# Nanobody mutants against a Bacillota KTSC domain-containing protein

Target, a KTSC domain-containing protein from Bacillota: MGGTAMKKSIDGKVINMDFVEGKTLSTVGYDDESKVLAIEFTRGPVHVYNEVPKNVFDELLKAPSPDVYFDEKIRYVYKNRRVW

Starting nanobody, numbered sequentially along the chain: QVQLVESGGGSVQAGGSLRLSCAASGTTSSILVMGWFRQAPGKEREGVAALIASNGKEYYADSVKGRFTVSLDNAKNTVYLQMNSLKPEDTALYYCAALARGSRTSGSGQVWTYWGQGTQVTVSA

Folding the sequences together gives this model.
Amino acid sequence: MGGTAMKKSIDGKVINMDFVEGKTLSTVGYDDESKVLAIEFTRGPVHVYNEVPKNVFDELLKAPSPDVYFDEKIRYVYKNRRVW
Amino acid sequence: QVQLVESGGGSVQAGGSLRLSCAASGTTSSILVMGWFRQAPGKEREGVAALIASNGKEYYADSVKGRFTVSLDNAKNTVYLQMNSLKPEDTALYYCAALARGSRTSGSGQVWTYWGQGTQVTVSA
């Protein structure tokens, strides 16, 4: 089953972006090799979050509200930068 | 259940345009994202464009950004892919797909729930 995800090139790496049903978050992606979480916001910016454990990404995908999970568990916890 | 029917494929010369249509029917309120994928001979299927039904936000693969436009006609439950400035490398079988709310993820990403049969686009030099 190849190529069923939307992909984005971030820092020279291709990351699969999953869609979430959020008011502020639109897509999220995770690179297990570098432990980078990528988030594209509905307003357009893309941020990368460093040293994010895989389970945090998995929990974000399962969260009843991705926006709430992000605000509580990610936004102020991991170093990040805007990449787009 | 959702049914997806693509139309609009065909042959054009490089620099030309085509507009693909994907009519959705059935329980369309369950759809979170409408998307277009393509597969060229000998290559893996790749995402081309997508549109989030609830807010209209559009996504494009880098290779088509600026040339392709996705849009939705809510009254007809039809998503379009306007393809301008076509290149030979755009030649592929184009699929419409829909991601339903509550779709499961696999180890390799989200599992798109519904797929059309595909429509061929051929761009000659």
């Amino acid at each position: 089953m190849g190529g069923t995800a939307m992909k984005k090139s971030i820092d020279g790496k291709v990351i699969n972006m999953d869609f979430v049903e959020g008011k502020t978050l639109s897509t999220v992606g995770y690179d297990d090799e570098s432990k980078v979480l990528a988030i594209e916001f509905t307003r357009g910016p893309v941020h990368v979050y460093n040293e994010v454990p895989k389970n945090v990404f998995d929990e974000l995908l399962k969260a009843p509200s991705p926006d709430v999970y992000f605000d509580e568990k990610i936004r102020y916890v991991y170093k990040n930068r805007r990449v787009w | 259940q959702v049914q997806l029917v693509e139309s609009g494929g065909g042959s054009v010369q490089a620099g030309g345009s085509l507009r693909l249509s994907c009519a959705a029917s059935g329980t369309t309120s369950s759809i979170l994202v409408m998307g277009w994928f393509r597969q060229a001979p000998g290559k893996e299927r790749e995402g081309v464009a997508a549109l989030i039904a609830s807010n209209g936000k559009e996504y494009y693969a880098d290779s088509v950004k600026g040339r392709f436009t996705v849009s939705l006609d809510n009254a007809k439950n039809t998503v379009y892919l306007q393809m301008n400035s076509l290149k030979p490398e755009d030649t592929a079988l184009y699929y419409c797909a829909a991601l339903a709310r509550g779709s499961r993820t696999s180890g390799s990403g989200q599992v798109w729930t519904y797929w059309g049969q595909g429509t061929q686009v051929t761009v000659s030099a």

All structures and outcomes described here were computed, and none was measured experimentally.

## 1. CDR3 positions 108 and 109

Changing Ser108 to Gly and Gly109 to Asn gave a comparable predicted binder. Gly108 grazed target Asp18 and Phe57 instead of Asn16. Asn109 hydrogen-bonded to target Asn16, whereas the glycine had only brushed Asp18. The new bond brought no net benefit, and the starting design remained the current lead.

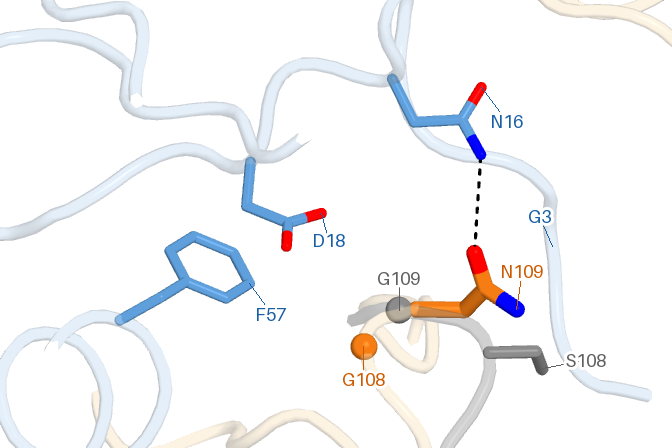
Ser108 to Gly and Gly109 to Asn near target Asn16, Asp18 and Phe57, with the old binder overlaid on the new pose (old side chains gray, new orange, target blue). These views use one predicted model apiece and draw its polar contacts as dashes; the discussion ignores those that don't recur across predictions.

## 2. CDR1 position 32 and CDR2 position 59

With Leu32 to Trp and Tyr59 to Arg, the mutant was about as good a predicted binder and was not kept. The larger Trp32 extended its packing from target Glu21 to Phe19 and Val20. Arg59 gave up target Thr27 but formed a salt bridge with Glu40, while binder Lys57 lost its own. One charge pair thus appeared to replace another.

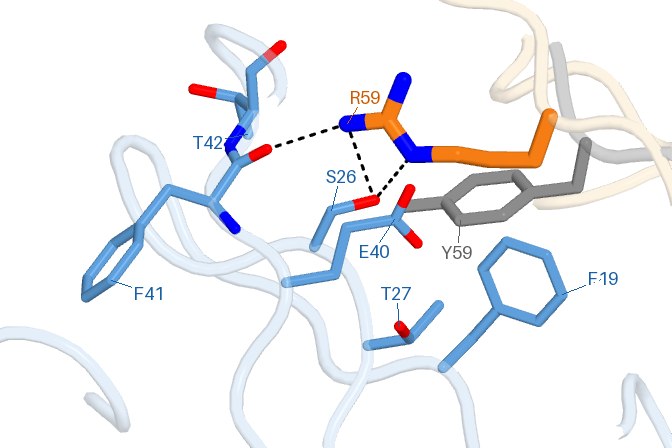
Tyr59 to Arg among target Phe19, Ser26, Thr27 and Glu40.

## 3. CDR2 position 53 and CDR3 position 113

Ala53 to Val with Thr113 to Ser yielded an essentially equivalent predicted binder. Neither position touched the target consistently before or after, which probably explained the indifference. The current lead stood.

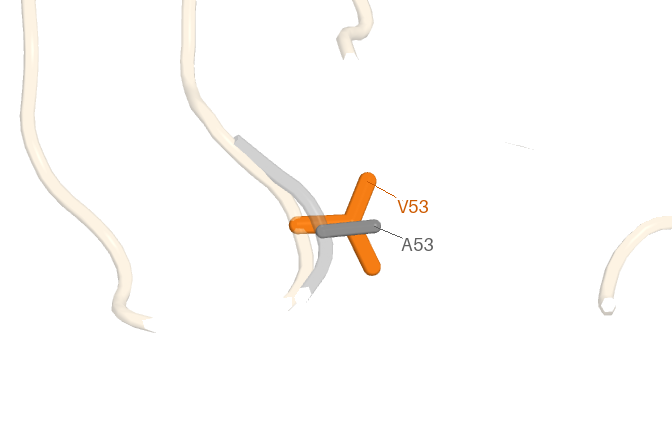
Ala53 to Val, with no target residue near enough to draw.

## 4. CDR1 position 33 and CDR2 position 52

The mutant carrying Val33 to Leu and Ile52 to Arg was neither a better nor a poorer predicted binder, and was set aside. Leu33 packed against target Phe19 as valine had. Position 52 exchanged its Phe19 contact for hydrogen bonds to target Ser26 and the Val20 backbone, so polar gains may have offset lost hydrophobic packing.

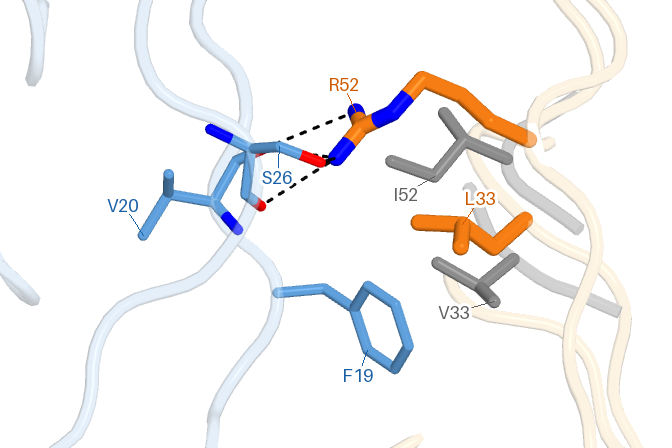
Ile52 to Arg and Val33 to Leu beside target Phe19, Val20 and Ser26.

## 5. CDR2 position 59

Tyr59 to Phe produced a better predicted binder, which became the current lead. The ring still lay against target Phe19, Thr27 and Glu40, all on strands, but the hydrogen bond to Ser26 disappeared. Partly burying a hydroxyl costs it interactions with water, and that bond may not have repaid the cost.

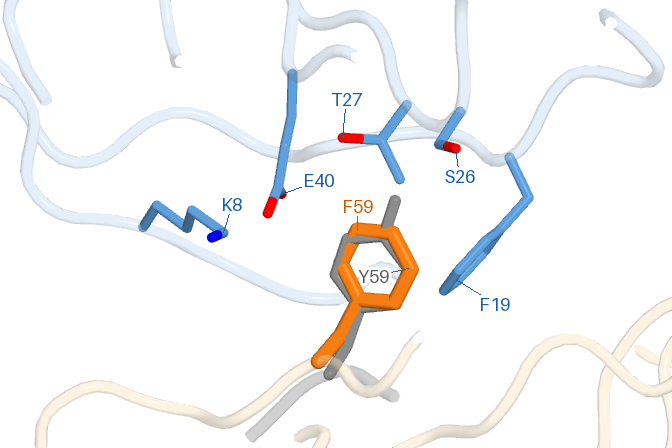
Tyr59 to Phe beside target Phe19, Ser26, Thr27 and Glu40.

## 6. CDR2 positions 50 and 55, CDR3 position 110

Together, Ala50 to Glu, Asn55 to His and Gln110 to Leu made a far poorer predicted binder, which was discarded. It could not be placed reliably on the target. Previously, Ala50 had packed against target Phe19, Asn55 had skimmed Thr42, and Gln110 had hydrogen-bonded to the Phe19 backbone. A charge beside the aromatic ring or the loss of the amide could have been responsible, but the changes were not separated.

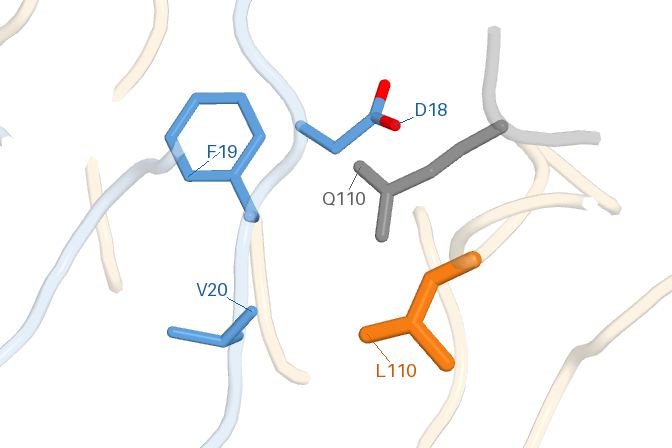
Gln110 to Leu, overlaid on the earlier pose, near target Asp18, Phe19 and Val20.

## 7. CDR3 position 99

A poorer predicted binder resulted from Leu99 to Tyr, and leucine was retained. Leu99 had rested against target Phe19, whereas Tyr99 made no lasting target contact. The larger, hydroxyl-bearing side chain apparently failed to take over that nonpolar packing.

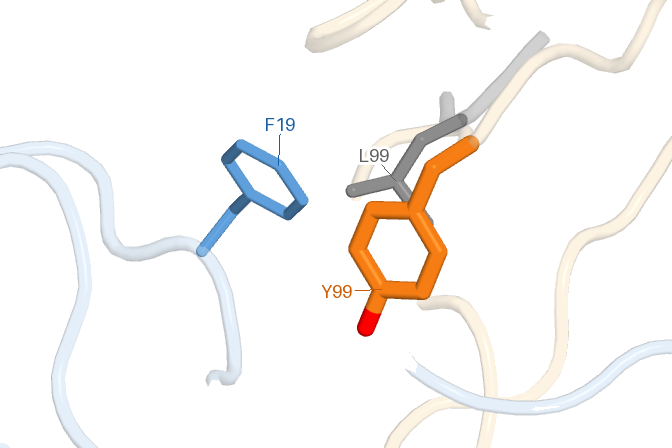
Leu99 to Tyr near target Phe19.

## 8. CDR1 position 34 and CDR2 position 54

Met34 to Tyr combined with Ser54 to Asp gave a better predicted binder and was carried forward. Neither position contacted the target steadily in either design. The backbone of binder Gly102 gained a hydrogen bond to target Glu21, possibly through altered loop geometry, but the contacts did not directly explain the improvement.

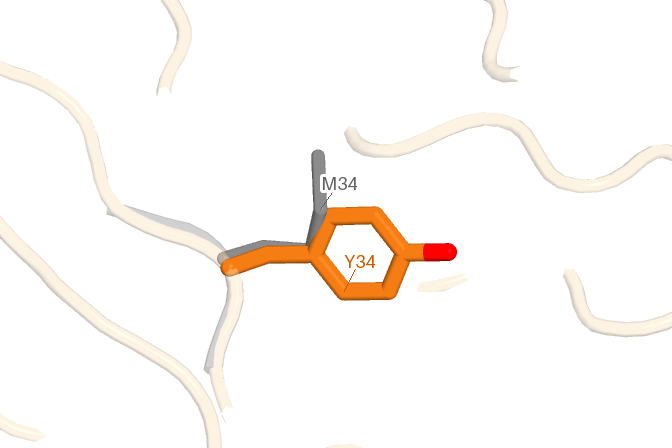
Met34 to Tyr, with no target residue within drawing range.

## 9. CDR2 position 59 and CDR3 position 104

The mutant with Phe59 to Tyr and Arg104 to Lys was a poorer predicted binder than the current lead and was dropped. Tyr59 again hydrogen-bonded to target Ser26, while binder Gln110 and Trp112 lost contacts with target Thr4. Position 104 stayed clear of the target, making the restored hydroxyl the likelier cause, in agreement with mutant 5.

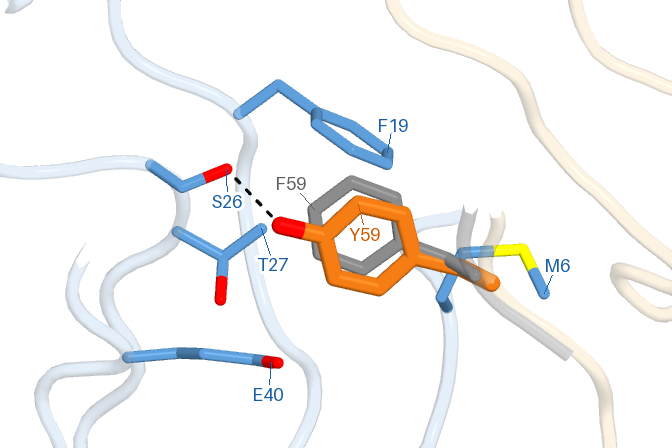
Phe59 to Tyr among target Met6, Phe19, Ser26, Thr27 and Glu40.

## 10. CDR2 position 55, CDR3 positions 99 and 104

Asn55 to Asp, Leu99 to Phe and Arg104 to Ile gave a similar predicted binder, leaving the current lead in place. Phe99 packed against target Phe19, Val20 and Glu21, where leucine now only brushed Phe19, so a ring could fit here. Ile104 reached target Glu21, and Asp55 lost a marginal contact with Thr42. The gains may have been cancelled as binder Ile52 left target Phe19 and Lys57 stopped packing against Ser26 and Glu40.

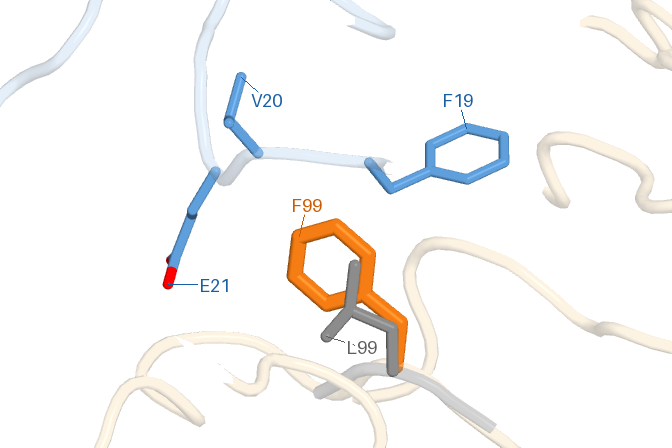
Leu99 to Phe near target Phe19, Val20 and Glu21, with the old binder overlaid on the new pose.

## 11. CDR1 position 32 and CDR2 position 59

Introducing Leu32 to Asn and Phe59 to His led to a poorer predicted binder, and neither change was kept. Asn32 preserved the packing against target Glu21. His59 hydrogen-bonded to target Ser26 and Glu40 but no longer covered Thr27. A smaller, polar ring seemed less suitable here, although Asn32 may have contributed.

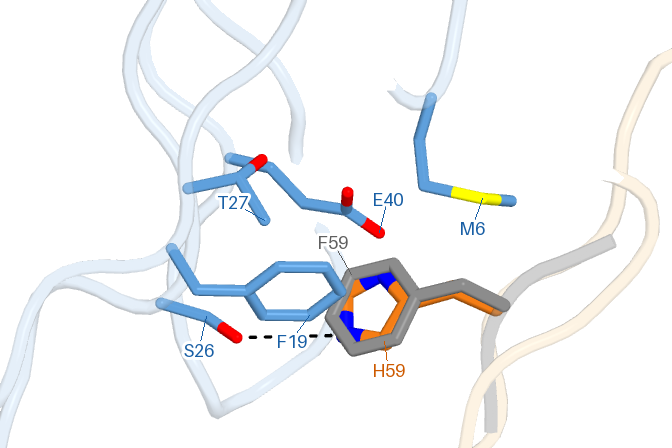
Phe59 to His among target Met6, Phe19, Ser26, Thr27 and Glu40.

## 12. CDR2 position 59 and CDR3 position 112

Phe59 to Tyr paired with Trp112 to Phe was a poorer predicted binder and was not pursued. Tyr59 regained its bond to target Ser26. Phe112 kept target Phe19 and reached Ala5 but, lacking the indole NH, lost tryptophan's hydrogen bond to the Thr4 backbone. Because Tyr59 alone was unfavorable, the cost of Phe112 remained uncertain.

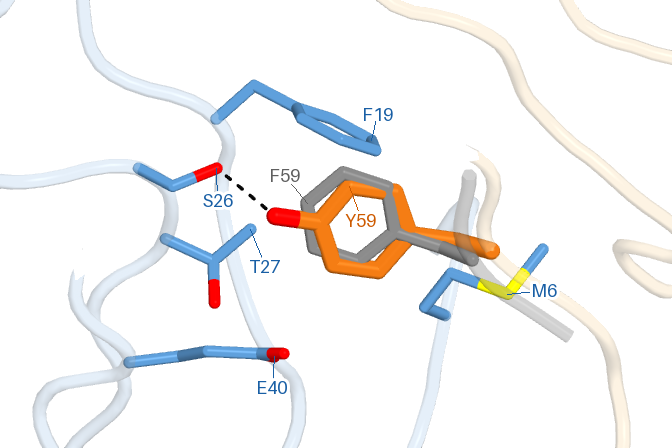
Phe59 to Tyr, shown with target Met6, Phe19, Ser26, Thr27 and Glu40.

## 13. CDR2 position 59 and CDR3 position 104

Changing Phe59 to Ala and Arg104 to Gln produced a far poorer predicted binder, so the current lead was retained. Ala59 merely grazed target Met6, abandoning Phe19, Ser26, Thr27 and Glu40. Position 104 went from no steady contact to a light touch on target Lys62. The loss most plausibly reflected a methyl group's inability to fill the ring's space.

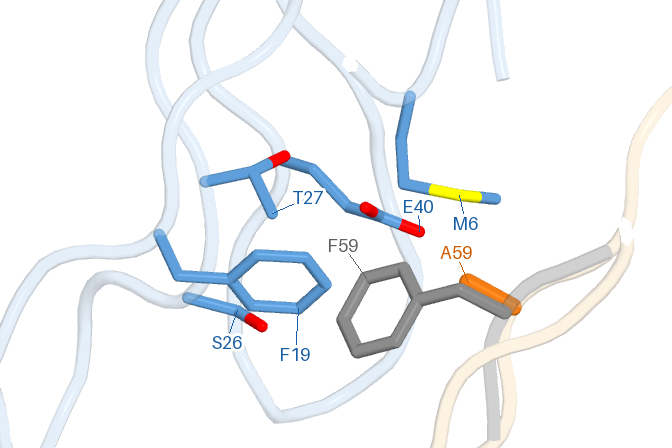
Phe59 to Ala, with target Met6, Phe19, Ser26, Thr27 and Glu40.

## 14. CDR3 positions 105 and 110

Thr105 to Ser with Gln110 to Asn made a better predicted binder, the new current lead. Ser105 released target Leu61 and hydrogen-bonded to Asp18, while Asn110 kept glutamine's bond to the Phe19 backbone. The backbones of binder Ser106, Gly107 and Gly109 also gained bonds to target Asp18. The smaller side chains may jointly have let the loop close around this carboxylate.

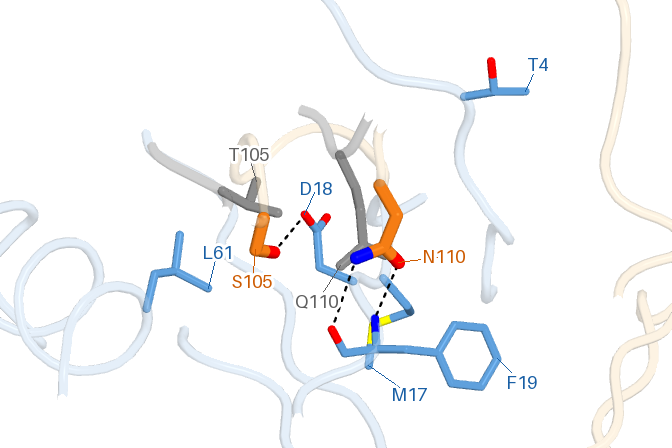
Gln110 to Asn and Thr105 to Ser near target Thr4, Asp18, Phe19 and Leu61.

## 15. CDR2 position 50 and CDR3 position 106

The combination of Ala50 to Thr and Ser106 to Tyr was a poorer predicted binder and was rejected. Thr50 kept target Phe19 and added Met6, which binder Phe37 lost. Tyr106 only skimmed target Asp18 and Leu61, without serine's backbone bond to Asp18. Its bulk may have disturbed the loop, though either change could have mattered.

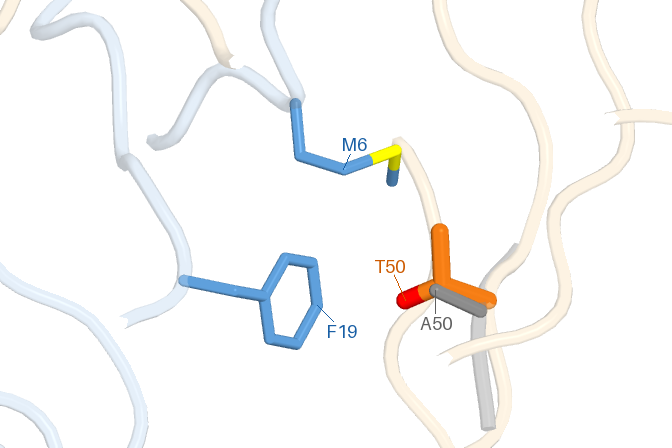
Ala50 to Thr beside target Met6 and Phe19.

## 16. CDR2 position 59

On its own, Phe59 to Arg gave a poorer predicted binder, and phenylalanine stayed. Arg59 formed a salt bridge with target Glu40 and a hydrogen bond to Ser26, but lost Thr27, while binder Lys57 stopped packing against Ser26 and Glu40. Polar bonds apparently could not replace the nonpolar ring. In mutant 2, arginine had replaced the less favorable tyrosine, and alongside another change.

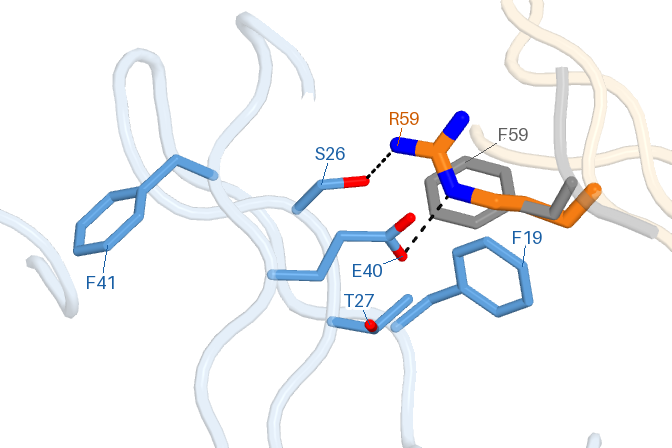
Phe59 to Arg among target Phe19, Ser26, Thr27 and Glu40.

## 17. CDR1 position 33, CDR3 positions 101 and 103

With Val33 to Pro, Arg101 to Tyr and Ser103 to Ala, the mutant was a better predicted binder and was adopted. Pro33 maintained the contact with target Phe19. Tyr101 packed against target Glu21 and Lys23, whereas arginine had only brushed Glu21, and Ala103 newly grazed Glu21. The pose shifted, bringing framework Glu44 and Arg45 against target Gly2 and pulling binder Leu32 off Glu21. Tyrosine's broad face may have helped, but no single change could be credited.

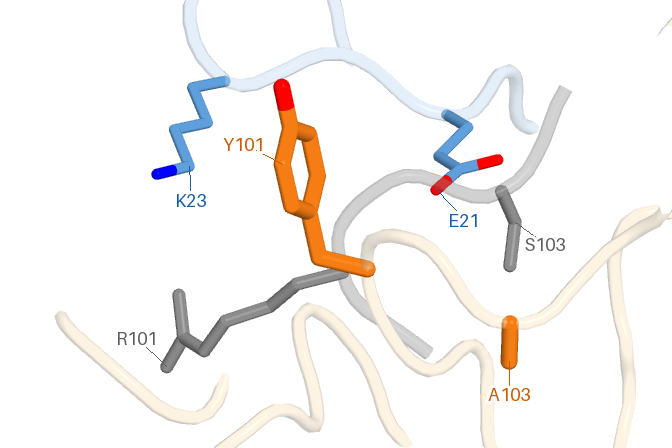
Arg101 to Tyr and Ser103 to Ala near target Glu21 and Lys23, with the old binder overlaid on the new pose.

## Final design and target preferences

Mutant 17 was the best design overall, a far better predicted binder than the start, with a confidently modelled interface. It combined the changes from mutants 5, 8, 14 and 17.

Final sequence: QVQLVESGGGSVQAGGSLRLSCAASGTTSSILPYGWFRQAPGKEREGVAALIADNGKEFYADSVKGRFTVSLDNAKNTVYLQMNSLKPEDTALYYCAALAYGARSSGSGNVWTYWGQGTQVTVSA

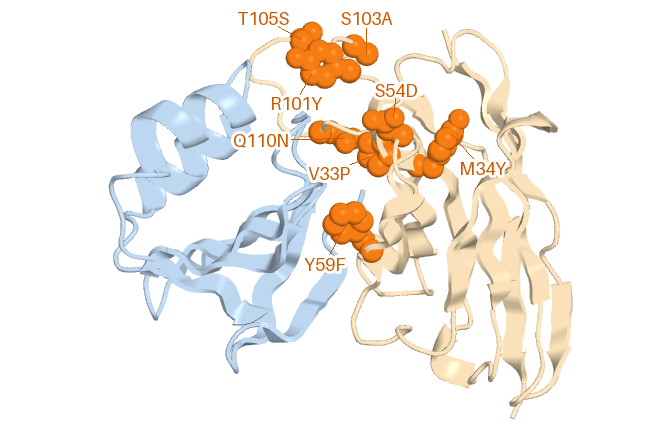
The final complex, with the target pale blue, the binder pale orange and side chains differing from the start as orange spheres.

The predictions favored nonpolar packing around target Phe19, supplied by binder Pro33, Ala50, Ile52, Phe59, Val111 and Trp112. The clearest preference was for phenylalanine at position 59, which also covered target Met6, Ser26, Thr27 and Glu40.

Around this core, binder Lys57 and Arg104 supplied positive charges for target Glu40 and Glu21, respectively, and Leu99 and Tyr101 packed against Glu21. The framework held the target's N-terminal segment, largely through backbone hydrogen bonds from Arg45, Gly47 and Asp62. Small polar residues at binder positions 105 and 110 were favored as a pair, although their contacts with target Asp18 were not steady in the final pose.

The predictions argued against polar or very small side chains at binder position 59 and tyrosine at 99. Less certainly, since they came only in combinations, they disfavored larger residues at 50 and 106 and leucine at 110. Added hydrogen bonds or salt bridges generally did not help when they displaced nonpolar packing.